Designing a minibinder for a pyrin domain-containing protein

A methionine flanked by aspartates marks this site on the pyrin domain-containing protein of Aldrovandia affinis, a greasy side chain on a largely acidic surface.

Target sequence: MADLSDEEEAPLASILLDYLTELEEQEFKKFKWHLSQKVLKGFPPILKGEVKELDKMDTVDKMVTVYCKEGAKIFLRVLRKMTQHDLAQRLERDLQKCNFLFAAIQTLGLS

Starting binder, 65 residues: GPMTAKQHKERFAYLHRMFRAVEDDGDMQALAKELDRQIVITFKQYRIARAIEQAAKKNGIKLNN

Predicted structure:
Amino acid sequence: MADLSDEEEAPLASILLDYLTELEEQEFKKFKWHLSQKVLKGFPPILKGEVKELDKMDTVDKMVTVYCKEGAKIFLRVLRKMTQHDLAQRLERDLQKCNFLFAAIQTLGLS
Amino acid sequence: GPMTAKQHKERFAYLHRMFRAVEDDGDMQALAKELDRQIVITFKQYRIARAIEQAAKKNGIKLNN
């Protein structure tokens, strides 16, 4: 799987940060806990020690670095597990507006 | 002194908020495009500053902020 370039990672990171920013502190702690669990088959979790002390921006960067373009899919899966369905739906729409992120989502075999 | 990783993070978040404010305004497409460019630059600067700070911490080097 090809890594994203900085030109692709920065827009993804900015979108994801916007959505993490909507979470209150307790919800953000739950989001990070989900990242330390098995979220999607084939994608190892981010270790609890690696995520616990990260703020929102560092968490987004970690997700983009570890999961590359699948970071968006992991983010959506965690939001849905947290029953944040309105946020997940809005995030999915924002990702579809960006042609390169939309193509990445579709190439994961979901279209 | 040079900007810290934290300062770059704050600028990144600010640039994104500005982009969201103008992204749907057809009269501000040039600004939206420039903000996208600055978001990429700031993201790179954040990663570089963070790497330097992590290396300095590992080696016991104090950085001026």
């Amino acid at each position: 799987m090809a890594d994203l370039s900085d030109e692709e990672e920065a827009p993804l990171a900015s979108i994801l940060l916007d959505y993490l920013t909507e979470l209150e502190e307790q919800e953000f702690k739950k989001f990070k806990w989900h990242l330390s669990q098995k979220v999607l088959k084939g994608f190892p979790p981010i270790l609890k020690g690696e995520v616990k002390e990260l703020d929102k921006m560092d968490t987004v960067d970690k997700m983009v670095t570890v999961y590359c373009k699948e970071g968006a899919k992991i983010f959506l899966r965690v939001l849905r597990k947290m029953t944040q369905h309105d946020l997940a739906q809005r995030l999915e729409r924002d990702l579809q507006k960006c042609n390169f992120l939309f193509a990445a989502i579709q190439t994961l075999g979901l279209s | 002194g040079p900007m810290t990783a934290k300062q770059h993070k704050e600028r990144f978040a600010y640039l994104h908020r500005m982009f969201r404010a103008v992204e749907d305004d057809g009269d501000m497409q040039a600004l939206a495009k420039e903000l996208d460019r600055q978001i990429v630059i700031t993201f790179k600067q954040y990663r570089i500053a963070r790497a330097i700070e992590q290396a300095a911490k590992k080696n016991g080097i104090k950085l001026n902020n």

That methionine is the target's M57, and the binder meets the surface around it with helices 1 and 2. All structures and binding changes here are computed predictions, with no measurement to confirm them. Each round mutates the best design so far, and a numbered "position" always belongs to the binder.

1. Problem: In binder helix 2, Y46 rests against target M57 and D61 and hydrogen-bonds to D58 and D61. How would you describe the impact of Y to N at position 46 on binding? Solution: Strongly negative, by prediction. No reliable bound arrangement emerges. Asparagine can hydrogen-bond, but probably lacks the ring's reach and packing surface.

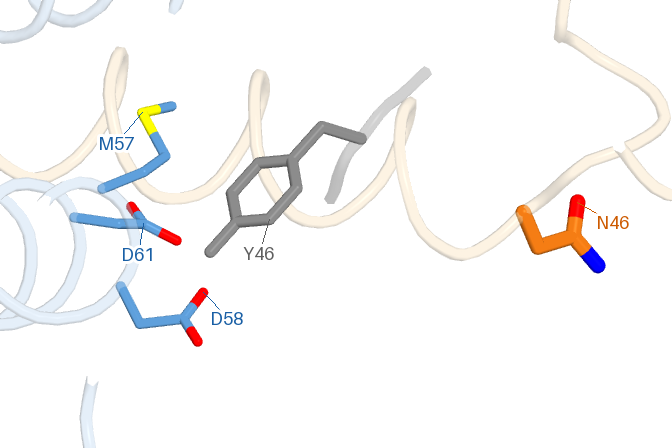
Y to N at position 46, overlaid on the earlier pose, with the old side chain gray, the new one orange, and target M57, D58 and D61 blue. Here and below, any dashes link polar atoms that lie close in one sampled model; the text goes by what most predictions agree on, which may be fewer bonds.

2. Problem: What's the binding outcome of Y to R at position 46, replacing the same tyrosine beside target M57, D58 and D61? Solution: A large predicted reduction. The binder cannot be placed with confidence. A positive charge near aspartates looks attractive, yet apparently cannot stand in for a rigid ring tipped with a hydroxyl.

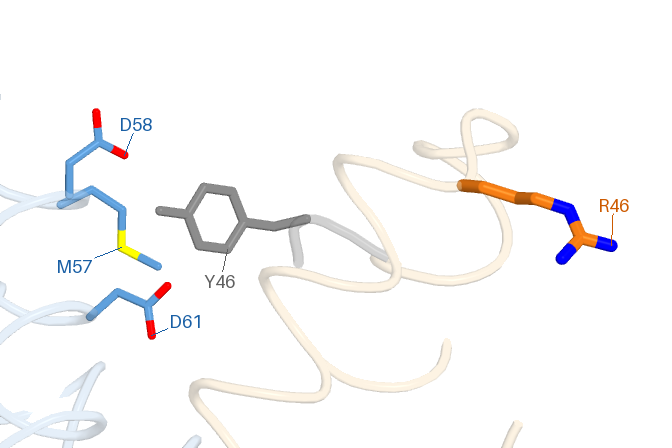
Y to R at position 46, overlaid on the earlier pose beside target M57, D58 and D61.

3. Problem: In binder helix 1, K6 has no steady contact, K9 pairs with target D55 and D58 and touches M57, and H16 meets target S14 and D18. Would a variant with K to E at position 6, K to W at position 9 and H to A at position 16 bind less well than the best design so far? Solution: Yes, it is expected to bind far less well. Its placement is uncertain. Losing the lysine's salt bridges may matter, but the mutations cannot be judged separately.

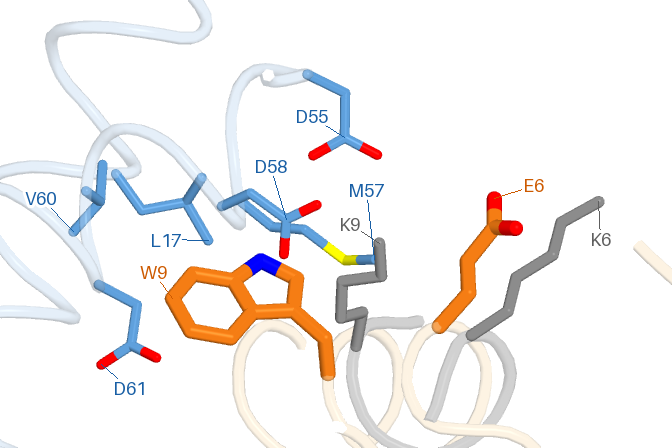
K to W at position 9 and K to E at position 6, with target D55, M57 and D58.

4. Problem: Binder K9 pairs with target D55 and D58, binder R20 with target D18 and D94, and binder F43 nestles among target E9, A10, A13, M57 and D61. How would you describe the joint impact of K to M at position 9, R to L at position 20 and F to E at position 43? Solution: Very negative, as computed. No dependable complex results. Removing positive charges while adding a negative one probably suits this acidic surface poorly, though no single mutation can be blamed.

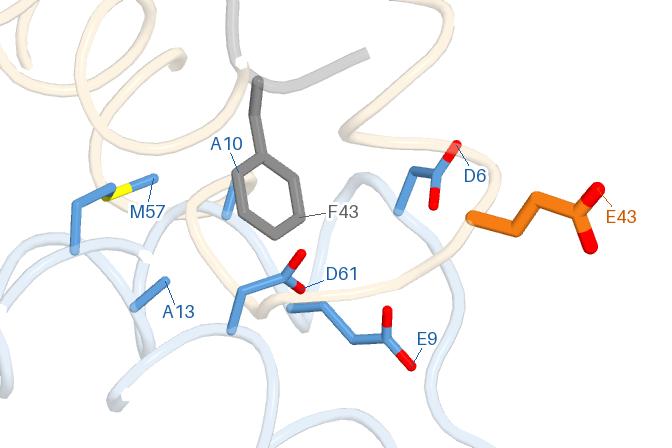
F to E at position 43, overlaid on the earlier pose near target E9, A10, A13, M57 and D61.

5. Problem: R50, in binder helix 2, forms a salt bridge with target D61. What's the binding outcome of R to F at position 50? Solution: A steep predicted reduction. The bound geometry is unresolved, but a neutral ring presumably offers the aspartate little in place of a complementary charge.

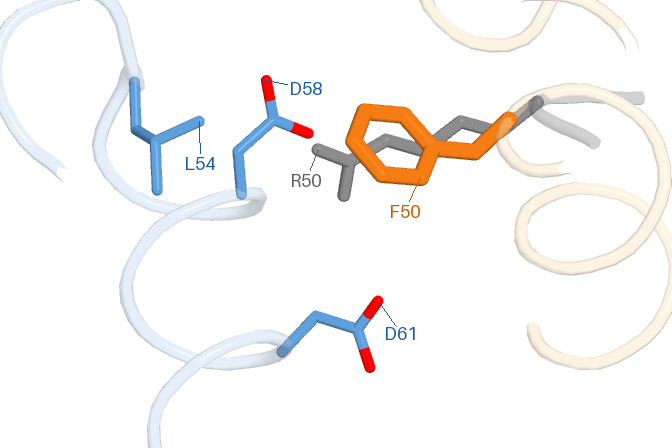
R to F at position 50, with target L54, D58 and D61.

6. Problem: Binder F43 covers target A10, A13 and M57, along with E9 and D61. Would the variant with L in its place, F to L at position 43, bind less well than the best design so far? Solution: Yes, far less well in the prediction. No convincing fit appears. Leucine is also hydrophobic, so the ring's size and flat shape probably matter here.

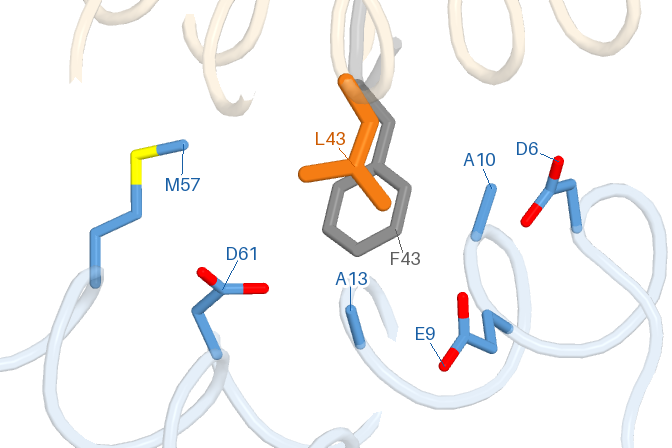
F to L at position 43, with target E9, A10, A13, M57 and D61.

7. Problem: R47, in binder helix 2, makes salt bridges to target D6, E9 and D61 and a hydrogen bond to T65. How would you describe the impact of R to E at position 47? Solution: Sharply negative, by prediction. The variant has no trustworthy pose. Glutamate would likely be repelled by the carboxylates that attract arginine.

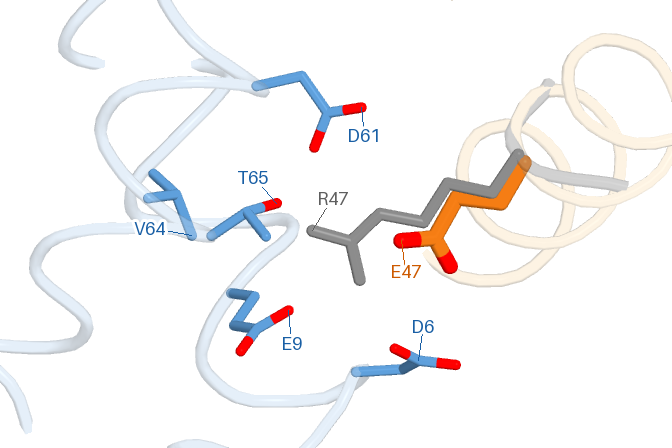
R to E at position 47, overlaid on the earlier pose near target D6, E9, D61 and T65.

8. Problem: What's the binding outcome of R to H at position 47, where arginine reaches target D6, E9, D61 and T65? Solution: A large computed reduction. New contacts cannot be assigned. Histidine is shorter and mostly uncharged at neutral pH, so avoiding repulsion seems insufficient.

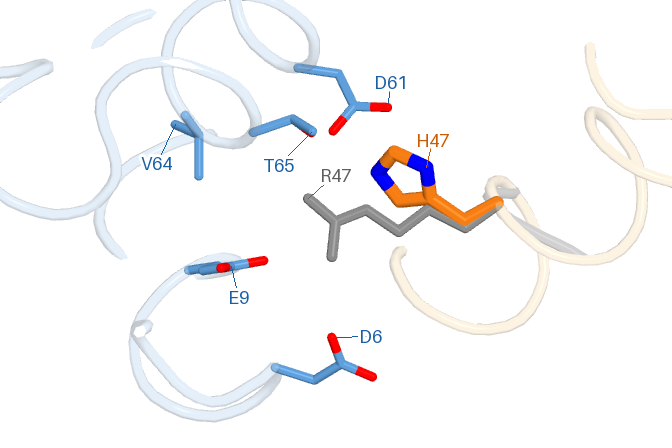
R to H at position 47, overlaid on the earlier pose near target D6, E9, D61 and T65.

9. Problem: Binder R20 pairs with target D18 and D94, while binder Y46 and R50 share target D61. Would a variant with R to L at position 20, Y to K at position 46 and R to T at position 50 bind less well than the best design so far? Solution: Yes, much weaker binding is predicted. No clear docking emerges. The lost ring and lost salt bridges could each contribute.

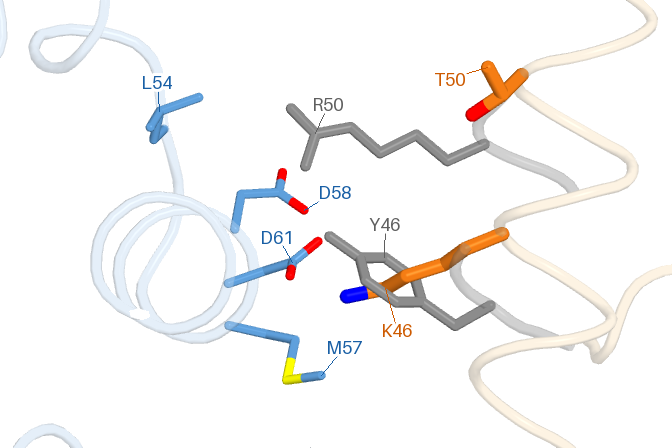
Y to K at position 46 and R to T at position 50, overlaid on the earlier pose near target M57, D58 and D61.

10. Problem: In binder helix 2, I39 grazes target A10 and S14, V40 leans on target E7 and A10, and R47 bridges target D6, E9 and D61. How would you describe the impact of I to M at position 39, V to M at position 40 and R to H at position 47? Solution: Heavily negative, as modelled. The interface is undefined. Histidine alone does comparable harm in round 8, so the methionines bring no evident rescue, and their own effects remain unknown.

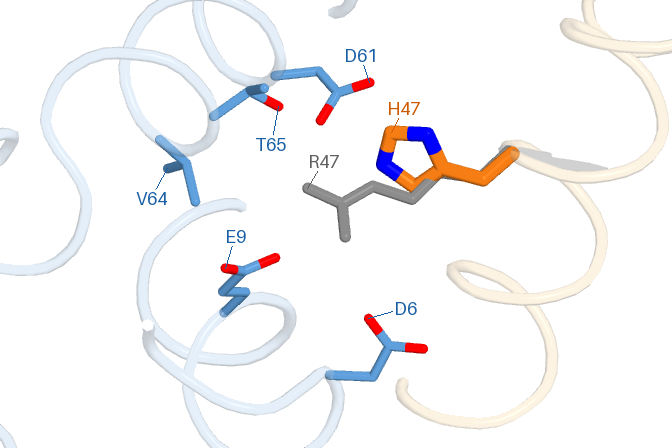
R to H at position 47 in this variant, overlaid on the earlier pose near target D6, E9 and D61.

11. Problem: What's the binding outcome of R to N at position 47, removing the arginine that engages target D6, E9, D61 and T65? Solution: A major predicted reduction. Again the binder finds no assured placement. Taken with glutamate and histidine, asparagine suggests that this spot needs length, positive charge or both. The starting binder remains the best design so far.

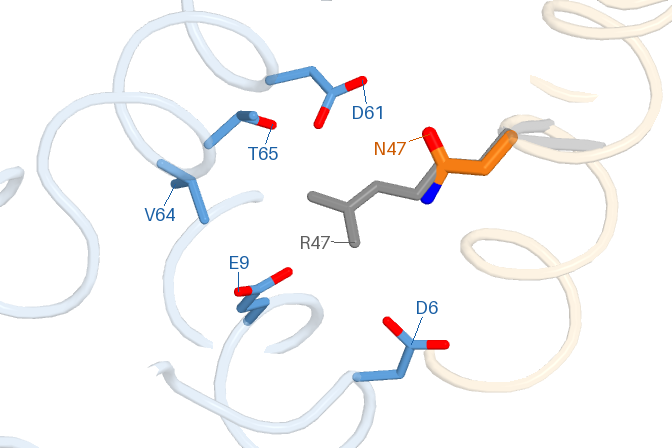
R to N at position 47, overlaid on the earlier pose near target D6, E9, D61 and T65.

12. Problem: Binder H16 hydrogen-bonds to the backbone of target S14 and touches D18, binder I39 skims target A10 and S14, and binder F43 covers the patch around target M57. Would a variant with H to S at position 16, I to L at position 39 and F to L at position 43 bind less well than the best design so far? Solution: No, it is predicted to bind far better, and all three mutations carry forward. Binder S16 hydrogen-bonds to both the backbone and side chain of target S14. Binder L39 still only skims the surface, and L43 touches just target A10. The salt bridge to target D6 passes from binder R47 to K44. Given round 6, the gain probably comes from position 16, position 39 or their combination.

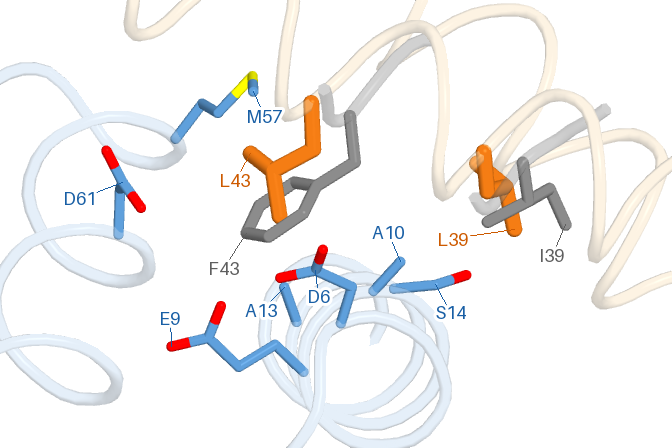
F to L at position 43 and I to L at position 39, with target A10, A13, S14 and M57.

13. Problem: Binder K9 lies along target M57 and forms salt bridges with D55 and D58. How would you describe the impact of K to M at position 9? Solution: Strongly negative, by prediction. The new methionine still touches target M57, but those salt bridges vanish, as does the one between binder R50 and target D61. Lysine's charged tip appears to matter beyond the packing of its stem.

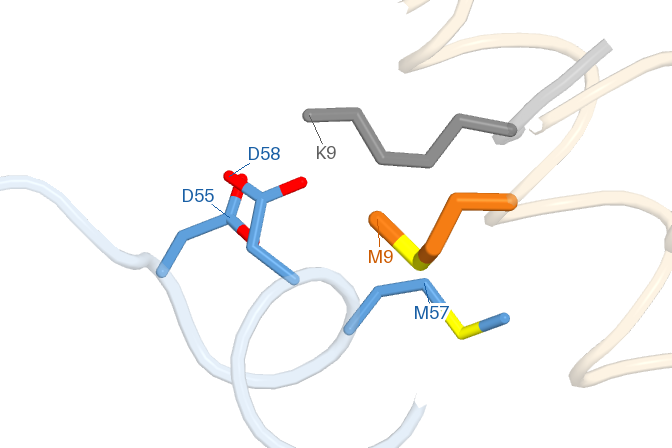
K to M at position 9, with target D55, M57 and D58.

14. Problem: R20, in binder helix 1, now touches target I15 and pairs with D18 and D94. What's the binding outcome of R to Q at position 20? Solution: A large expected reduction. Glutamine retains only packing against target D18. Being neutral, it cannot form salt bridges, which likely explains the loss.

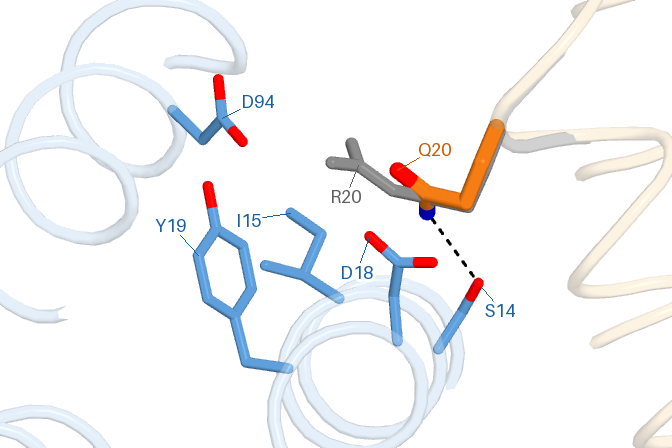
R to Q at position 20, with target I15, D18 and D94.

15. Problem: Binder L43 contacts only target A10. Would the variant with L to F at position 43 bind less well than the best design so far? Solution: No, it is predicted to bind better, and the mutation is kept. The restored ring spans target E9, A10, A13, M57 and D61, probably filling space that leucine leaves open. Elsewhere, binder L39 settles against target S14, and binder E23 gains a salt bridge to target K97. A winning combination can thus hide an unhelpful mutation.

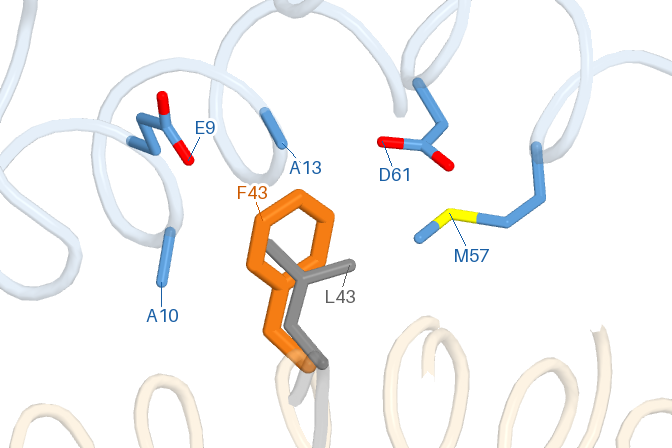
L to F at position 43, with target E9, A10, A13, M57 and D61.

16. Problem: Binder R20 engages target S14, I15 and D18, binder E23 pairs with target K97, and binder Y46 meets target M57, D58 and D61. How would you describe the impact of R to H at position 20, E to V at position 23 and Y to R at position 46? Solution: Very negative, as computed. The complex has no reliable geometry. Earlier single mutations make positions 20 and 46 plausible causes, while the valine's role is unresolved.

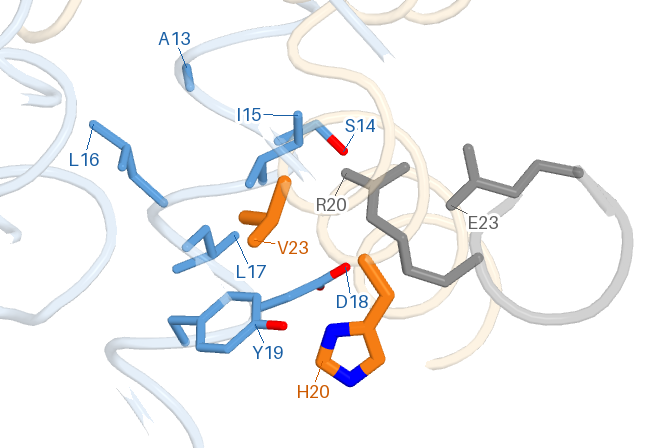
R to H at position 20 and E to V at position 23, overlaid on the earlier pose near target S14, I15 and D18.

17. Problem: F19, in binder helix 1, makes no lasting contact with the target. What's the binding outcome of F to K at position 19? Solution: A predicted improvement, and the mutation carries forward. Lysine makes no steady contact either, so the contacts do not explain the gain. Longer-range attraction to the acidic target is one possibility.

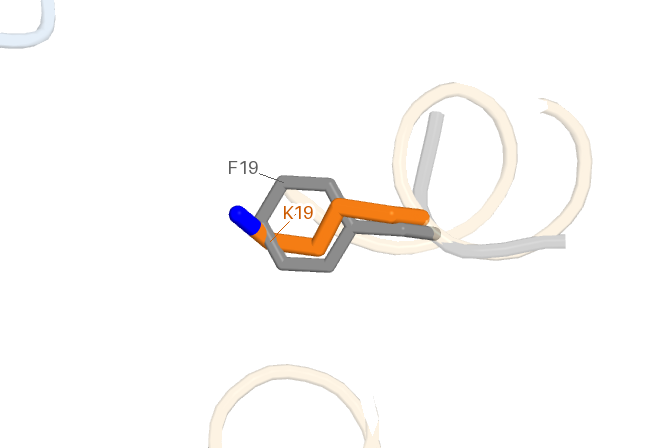
F to K at position 19, with no target residue near enough to draw.

18. Problem: Binder L39 rests against target S14. Would the variant with L to V at position 39 bind less well than the best design so far? Solution: Yes, weaker binding is predicted, so leucine stays. Valine touches target A10 instead. Binder S16 loses hydrogen bonds to target D18 and the S14 backbone, and the salt bridge to target D6 returns from binder K44 to R47. The shorter side chain may alter how both helices sit.

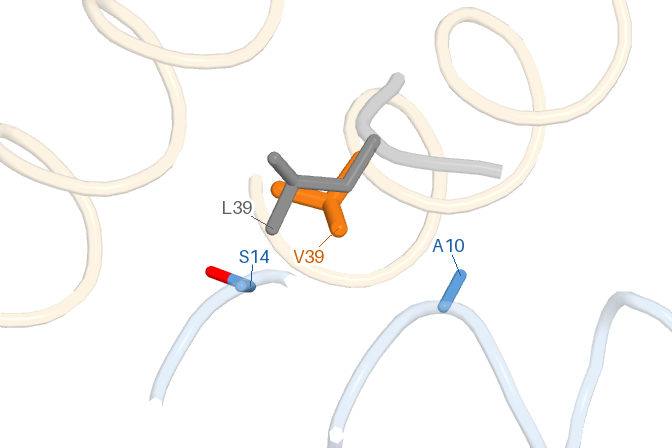
L to V at position 39, with target A10 and S14.

The best design overall comes from round 17 and is predicted to bind far better than the start, with a confidently modelled interface. It carries H to S at position 16, F to K at position 19 and I to L at position 39.

Final sequence: GPMTAKQHKERFAYLSRMKRAVEDDGDMQALAKELDRQLVITFKQYRIARAIEQAAKKNGIKLNN

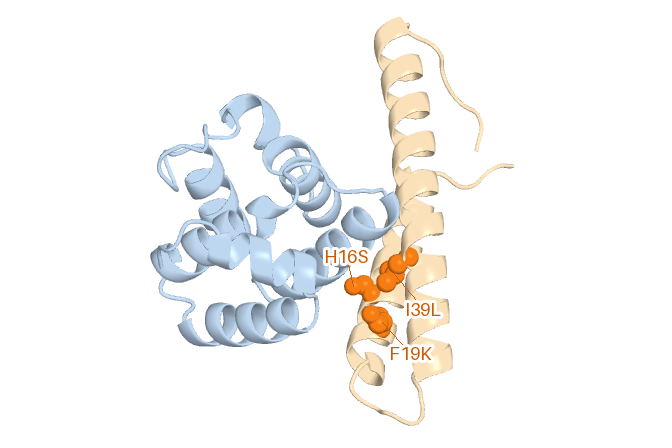
The final complex, with the target pale blue, the binder pale orange and side chains that differ from the start as orange spheres.

The predictions favor aromatic packing around target M57, surrounded by positive charges. Phenylalanine at position 43 covers target A10, A13 and M57, while tyrosine at position 46 combines packing with hydrogen bonds to target D58 and D61. Phenylalanine at position 12 also lies against this patch, though no round tests it. Long, basic side chains suit the acidic rim: lysine at position 9 for target D55 and D58, and arginine at position 20 for target D18, at position 47 for target E9 and D61, and at position 50 for target D58 and D61.

Near target S14, the favored pairing is a small hydrogen-bonding serine at position 16, never tested alone, and leucine at position 39, which outperforms valine. Lysine is preferred to phenylalanine at position 19, even without direct contact. The predictions argue against neutralizing or reversing the rim's positive charges, and against trading the rings at positions 43 and 46 for smaller or charged side chains.